# Minibinder substitutions against a HAD family hydrolase

The target is a HAD family hydrolase from Gammaproteobacteria.

Target sequence: MVLTQTYSTTAYKLVIFDFDGTLADSFPFFVSTINHLADMHSFKKIYLDEVESFREISSREIMKNLGIPVWKLPAITQSFIKLMKVNSSKIPLFDHTDEMLAHLNEHGITVGLVSSNGYENVTSVLGSSCRYFSYFECGASFFGKASRLKQL

Starting binder: MRPLTLRTASDDPSTPRPVITVDPELGRLTLHYYPPNDPVPEEVVFSVELTDDPDVIIVTYVRAPRRAQ

This is the structural model for those sequences.
């Protein structure tokens, strides 16, 4: 009485996750540091009444809306990484992240991570959830993520 | 992009029964979590990006964390 055909037809071999804003709920940390980053990198300070509206859009859309030029992103990213390294124990994963990753593993789907964040931040925040990942590509730029995926 | 539904067969009513779905037309991956004594599911919705390989997807950011209150 079993519909046997459904459990053998896994649609994907590999699911790749971004880290910040996808697995790690790092937006509150971003909000707490954004104006410090603005001072460090000479872009306009951003006020809390504007910033909360950005929670529901991608990192790329946030930077576009803030008018931050793309050429500043590497330096801003490095500063953010350094600040997060000091505070990584305070960055939670989104609810149900461990269950989701386990569920993907249980169905034989390979899980990878691609992030512009540093490997130490990623592994510190993931904690025991690291066990679900087959590989990590950390320190990649937004454009480098696409290039690295094509190699696979 | 192919539609996907992943569920676990389980007889234990106290164990959560998550379901992962991919909707290729909307570019979304959704985790549906049904707590044992709560008729309202919790949903976590992610954006999905296509790759050149049809067997590979990229899950980027949480689009709208939709928690049943």
């Amino acid at each position: 009485m079993v519909l046997t055909q459904t459990y053998s037809t896994t649609a994907y071999k590999l699911v790749i996750f971004d880290f910040d804003g996808t697995l790690a709920d790092s937006f509150p940390f971003f909000v707490s540091t954004i104006n410090h980053l603005a001072d460090m990198h000479s872009f306009k300070k951003i006020y809390l009444d504007e910033v909360e509206s950005f929670r529901e859009i991608s990192s790329r859309e946030i930077m576009k809306n803030l008018g931050i030029p793309v050429w500043k992103l590497p330096a801003i990213t490095q500063s953010f990484i350094k600040l997060m390294k000091v505070n990584s124990s305070k960055i939670p994963l989104f609810d149900h992240t461990d269950e989701m990753l386990a569920h993907l593993n249980e169905h034989g789907i390979t899980v990878g991570l691609v992030s512009s964040n540093g490997y130490e931040n990623v592994t510190s925040v993931l904690g025991s959830s690291c066990r679900y990942f087959s590989y990590f590509e950390c320190g990649a730029s937004f454009f480098g993520k696409a290039s690295r995926l094509k190699q696979l | 992009m192919r539609p996907l539904t992943l569920r676990t067969a389980s007889d234990d009513p106290s164990t959560p029964r998550p379901v992962i779905t991919v909707d290729p037309e909307l570019g979304r991956l959704t985790l549906h979590y049904y707590p044992p004594n709560d008729p309202v599911p919790e949903e976590v919705v992610f954006s999905v990006e296509l790759t050149d390989d049809p067997d590979v997807i990229i899950v980027t950011y949480v689009r709208a964390p939709r928690r049943a209150q």

All structures and binding effects here are computed predictions, untested by experiment.

## Mutant 1

Q: Does L31D/P54W/I58M/Y61N improve on the starting binder, our first reference?

A: No, predicted binding is far worse, with no reliable placement on the target. Binder Leu31 originally rests against target His96 and Met100, where a charged aspartate may fit poorly, but any of these substitutions could be responsible.

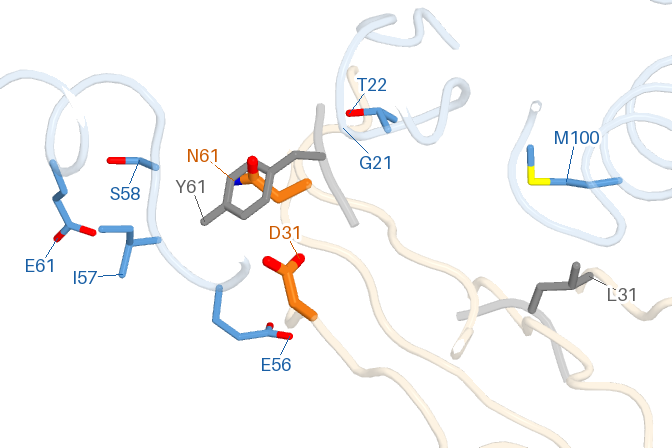
Binder Y61N and L31D with target Thr22 and Met100; old side chains are gray, new ones orange and target residues blue. Here and below, any dashes link polar atoms that lie close in one sampled model; the text follows the consensus of the predictions, so the two can differ.

## Mutant 2

Q: Is binding impaired by R2N/Y33F/V59W?

A: Yes, severely: the prediction finds no convincing complex. In the reference, binder Val59 forms backbone hydrogen bonds with target Ile16 and Asp18 and touches Phe17. Bulky tryptophan might disrupt this strand pairing, though its effect is not isolated.

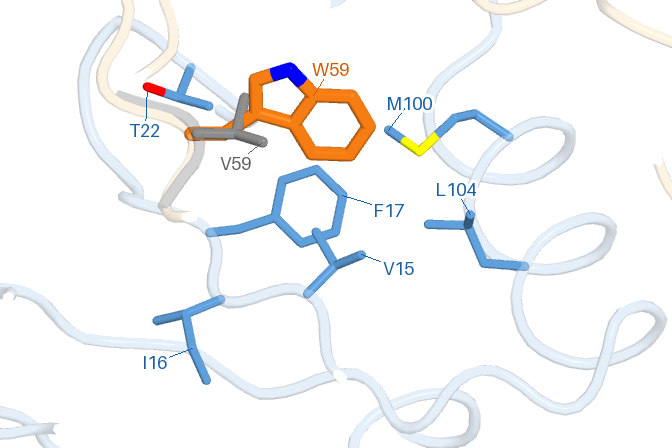
Binder V59W with target Ile16 and Phe17.

## Mutant 3

Q: Does E42D/F46Y/V62Q weaken or strengthen the binder's grip?

A: It is predicted to strengthen it, and this mutant becomes the reference. The binder's shorter Asp42 keeps the hydrogen bond to target His96 and now also nestles against it. Binder Tyr46 retains phenylalanine's contacts with target Thr22 and Met100. Binder Gln62 loses valine's hold on target Gly21, Thr22 and Phe94, so the contacts only partly explain the gain.

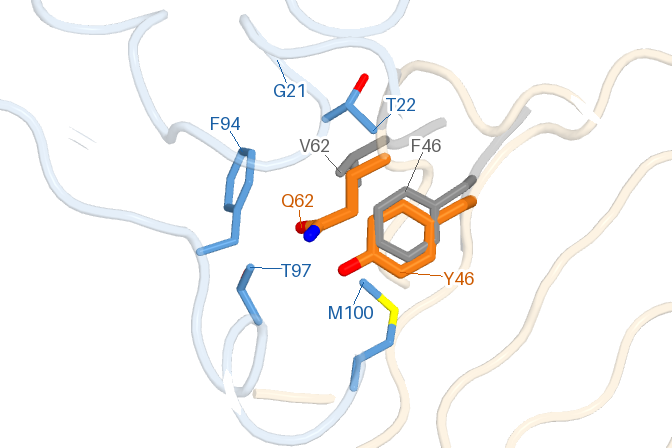
Binder F46Y and V62Q with target Thr22, Phe94 and Met100.

## Mutant 4

Q: After R2L/P54R/Q62L, how well does the binder bind?

A: Probably far less well, as no dependable binding mode emerges. In the reference, binder Arg2 touches target Thr10, Pro54 only grazes target Tyr12, and Gln62 has no lasting partner. These sparse contacts do not explain the collapse.

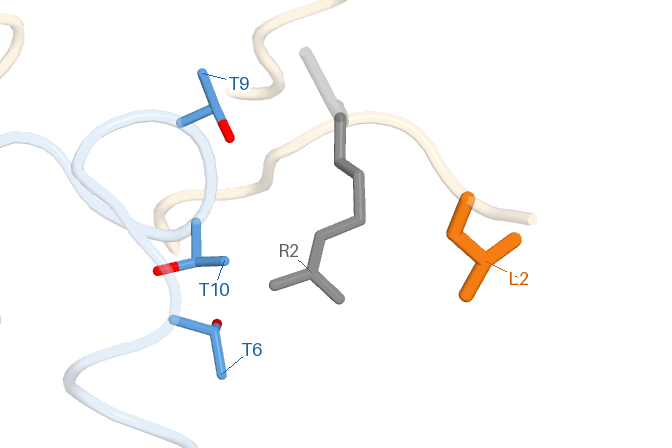
Binder R2L overlaid on the reference pose, with target Thr9 and Thr10.

## Mutant 5

Q: Does M1L/L6D/V56A/V59L make the binder stick better?

A: No, modelled binding is far worse and the pose is uncertain. Binder Leu6 normally lies against target His107 and Ile109, Val56 against target Leu14 and Ile16, and Val59 against target Phe17. Charging, trimming and reshaping these nonpolar side chains together may cost too much packing.

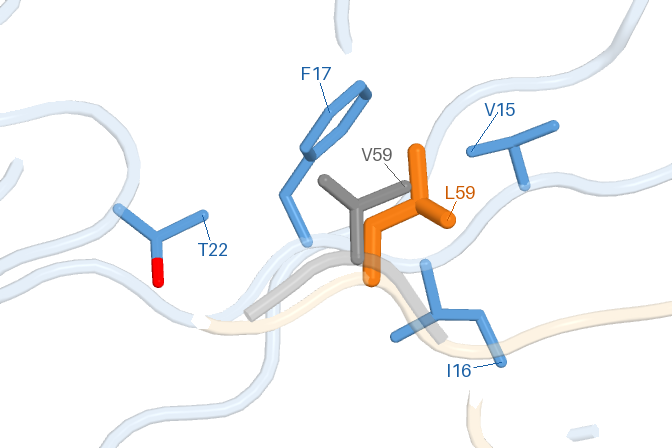
Binder V59L with target Ile16 and Phe17.

## Mutant 6

Q: Is binding impaired by I20L/Q62S?

A: Yes, the prediction is weaker. Binder Ile20 fits against Met100, His103 and Leu104 on a target helix, whereas leucine misses His103, suggesting that branching matters. Binder Ser62 gains a backbone hydrogen bond to target Gly21, but the pair still falls short.

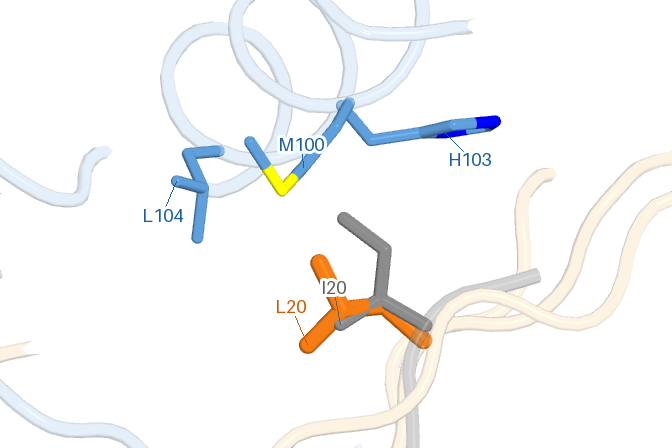
Binder I20L with target Met100, His103 and Leu104.

## Mutant 7

Q: Does V19I/D42H loosen or tighten the grip?

A: It loosens it in the model. Binder position 19 hardly engages the target either way, but His42 loses aspartate's hydrogen bond and packing with target His96, and binder Ile20 leaves target Met100. New contacts, including binder Tyr46 bonding to target His96 and binder Arg17 pairing with target Glu106, apparently fail to compensate.

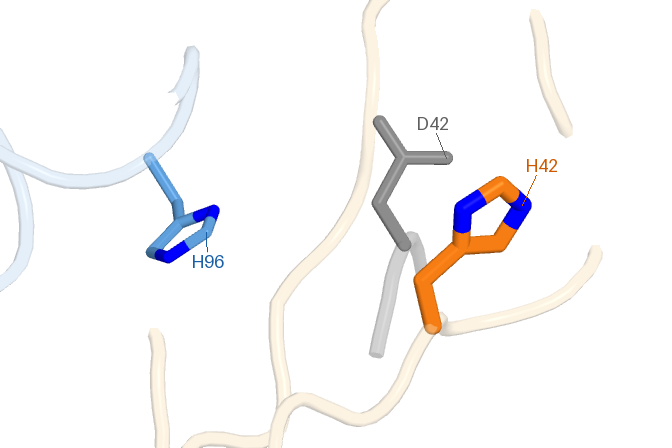
Binder D42H with target His96.

## Mutant 8

Q: How well does the binder bind with P24I/R66H?

A: Probably much less well; its position becomes unresolved. Histidine is unlikely to sustain binder Arg66's salt bridge with target Glu56. Binder Pro24 has no regular target partner, though replacing it could alter its loop.

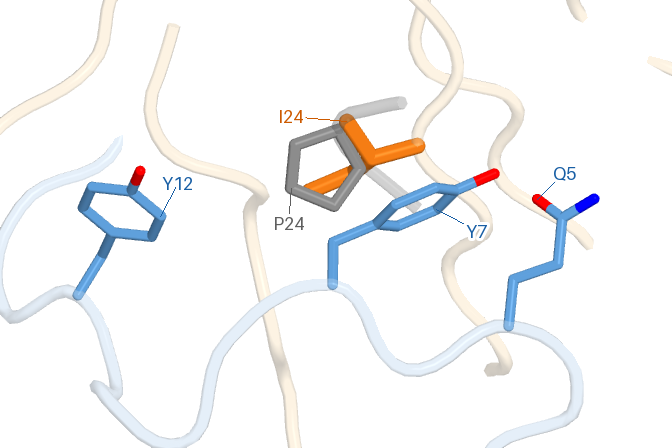
Binder P24I with target Tyr7 and Tyr12.

## Mutant 9

Q: Does R2L/I20Y/Y46M improve binding?

A: No, predicted binding drops sharply, leaving no trustworthy pose. Binder Ile20 and Tyr46 both touch target Met100 in the reference, so a bulky ring at 20 and a lost ring at 46 may spoil that patch. R2L also appears in mutant 4 and could contribute.

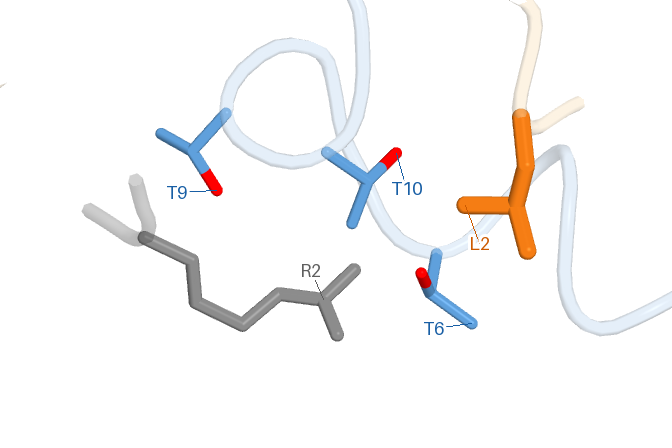
Binder R2L superimposed on the reference pose, with target Thr6 and Thr10.

## Mutant 10

Q: Is binding impaired by V22I/I58T?

A: Not at all; predicted binding is enhanced, giving a new reference. Binder Ile22 keeps valine's contact with target Tyr12, while binder position 58 switches from target Leu149 to Ile16. Binder Thr60 gains a backbone hydrogen bond to target Thr22, although binder Leu31 slips from target Met100. Both new side chains are beta-branched, which may suit their strands.

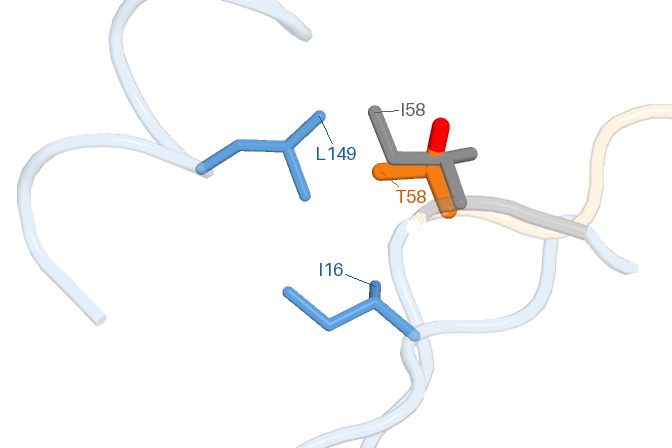
Binder I58T with target Ile16 and Leu149.

## Mutant 11

Q: Does T8N/A9D/P18A weaken or strengthen the grip?

A: It is expected to weaken it. Binder positions 8 and 9 make little contact before or after. The likelier cause is binder Ala18, which loses proline's packing and backbone hydrogen bond with target His103. A salt bridge appears between binder Asp55 and target Lys13 without rescuing the mutant.

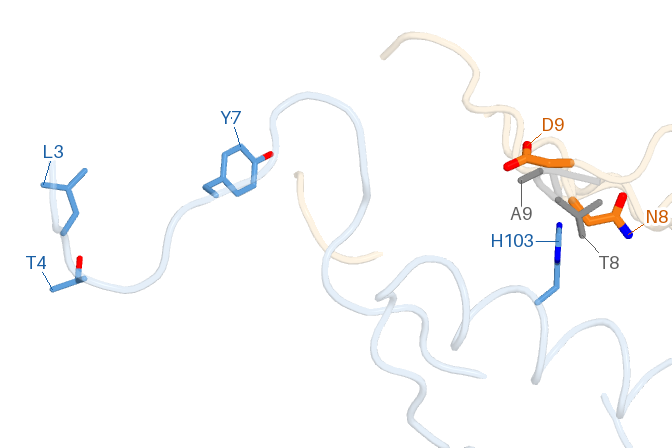
Binder T8N and A9D with target Leu3 and His103.

## Mutant 12

Q: After L4Q/D52E/Y61E/P65Q, how well does the binder bind?

A: Probably better, so this becomes the reference. Binder Gln65 touches and hydrogen-bonds to target Asp95, something proline's side chain cannot do. Binder Gln4 stays against target Tyr12, and binder Glu61 keeps the backbone bond to target Thr22 while dropping tyrosine's contact with target Glu56. Binder position 52 loses its salt bridge to target Lys150, but binder Asp55 gains one to target Lys13, and binder Gln62 reaches target Thr22. No substitution can be credited alone.

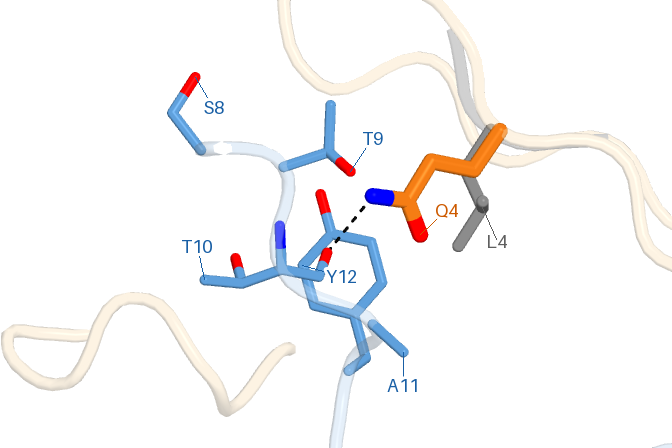
Binder L4Q with target Ala11 and Tyr12.

## Mutant 13

Q: Does R2P/P18T/I57V make the binder stick better?

A: No, predicted binding stays roughly level, and the reference stands. Binder position 2 remains unengaged, and Thr18 preserves proline's contacts with target His103. Binder Val57, like isoleucine, touches target Tyr12 and Val15 and pairs with the backbone of Leu14 and Ile16. Extra contacts, such as binder Leu31 with target Met100, bring no net gain.

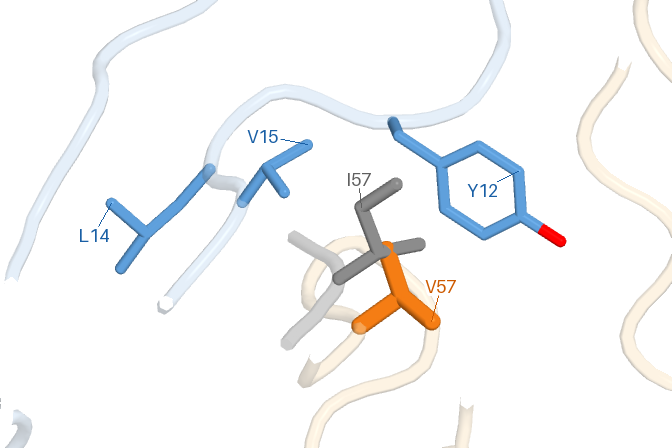
Binder I57V with target Tyr12, Leu14 and Val15.

## Mutant 14

Q: Is binding impaired by I22K/E49I/E61Y?

A: Yes, greatly, with no credible complex predicted. Lysine puts a charge where binder Ile22 meets target Tyr12, and isoleucine replaces binder Glu49 beside target Leu149. Earlier references accommodate binder Tyr61, which makes the other substitutions likelier causes.

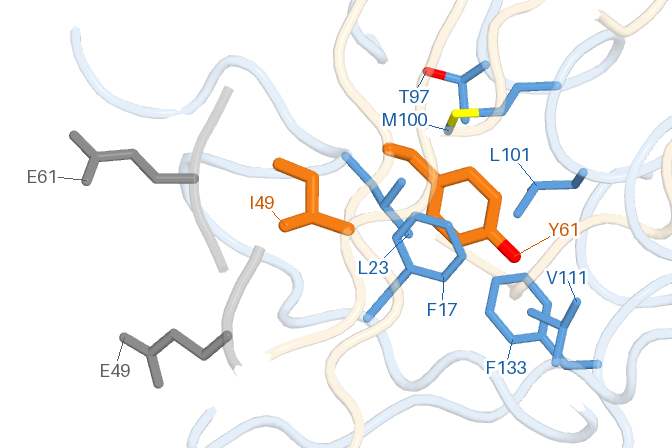
Binder E61Y and E49I overlaid on the reference pose, with target Phe17, Leu23 and Met100.

## Mutant 15

Q: Does L6P/L50A/V59D loosen or tighten the grip?

A: The model loosens it drastically and cannot settle on a pose. Proline may distort the strand where binder Leu6 meets target His103 and His107, while Asp59 would bring charge beside target Phe17. Binder Leu50 has no consistent target contact, but might support the fold.

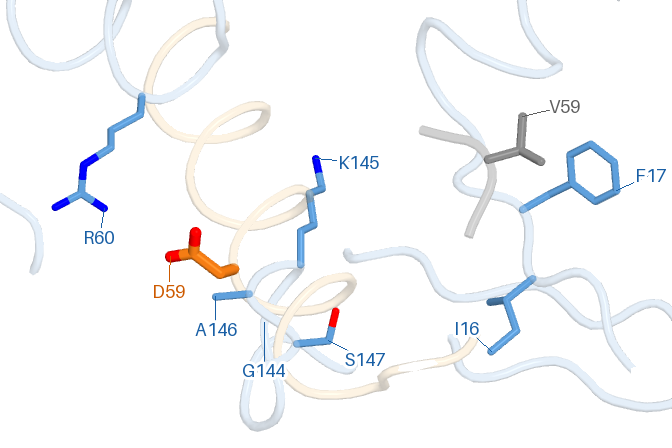
Binder V59D overlaid on the reference pose, with target Ile16 and Phe17.

## Mutant 16

Q: How well does the binder bind with I20V/L31Y/D55E/E61D?

A: Probably less well. The binder's smaller Val20 keeps target His103 but loses Met100 and Leu104. Binder Glu55 retains its backbone pairing but loses the salt bridge to target Lys13, while binder Asp61 still bonds to target Thr22. Binder Tyr31 gains packing against target His96, Glu99 and Met100, possibly crowding its neighbors: binder Tyr33 leaves target Glu99, and binder Asp42 loses its hydrogen bond to target His96.

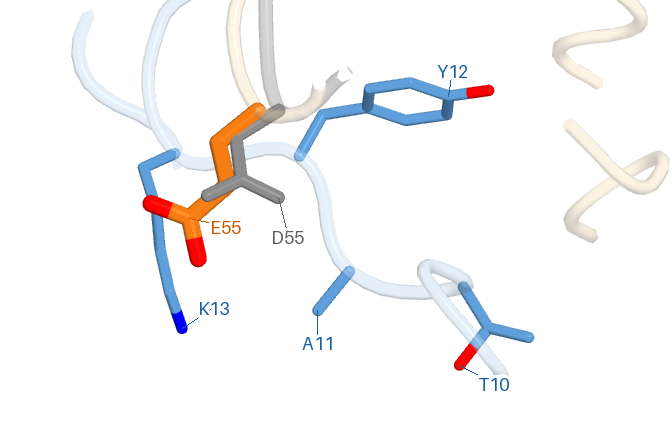
Binder D55E with target Tyr12 and Lys13.

## What this target wants

The best design is mutant 12, predicted to bind far better than the start through a confidently modelled interface. It combines E42D/F46Y/V62Q, V22I/I58T and L4Q/D52E/Y61E/P65Q.

Final binder: MRPQTLRTASDDPSTPRPVITIDPELGRLTLHYYPPNDPVPDEVVYSVELTEDPDVITVTEQRAQRRAQ

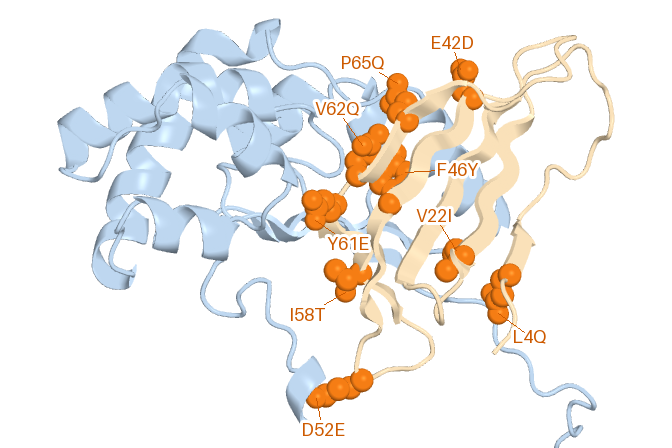
The final complex, with the target pale blue, the binder pale orange and side chains that differ from the start as orange spheres.

The predictions favor a binder whose residues 55 to 59 pair, backbone to backbone, with the target's Lys13 to Asp18 stretch. That segment suits aspartate at 55, valine at 56 and 59, isoleucine or valine at 57, and threonine at 58.

Against the target's His96 to His107 region, they favor binder Leu6, proline or threonine at 18, Ile20, Tyr33, a short acid at 42 and an aromatic ring at 46. Binder Ile22 covers target Tyr12, while binder Gln62 and Gln65 reach target Phe94 and Asp95.

Avoid replacing binder Ile20 or Val59, putting charge at binder positions 6, 22 or 31, or giving up the hydrogen bonds to target His96 and His103. Every mutant that does so is predicted to bind worse, although each carries several substitutions, so these preferences remain inferences.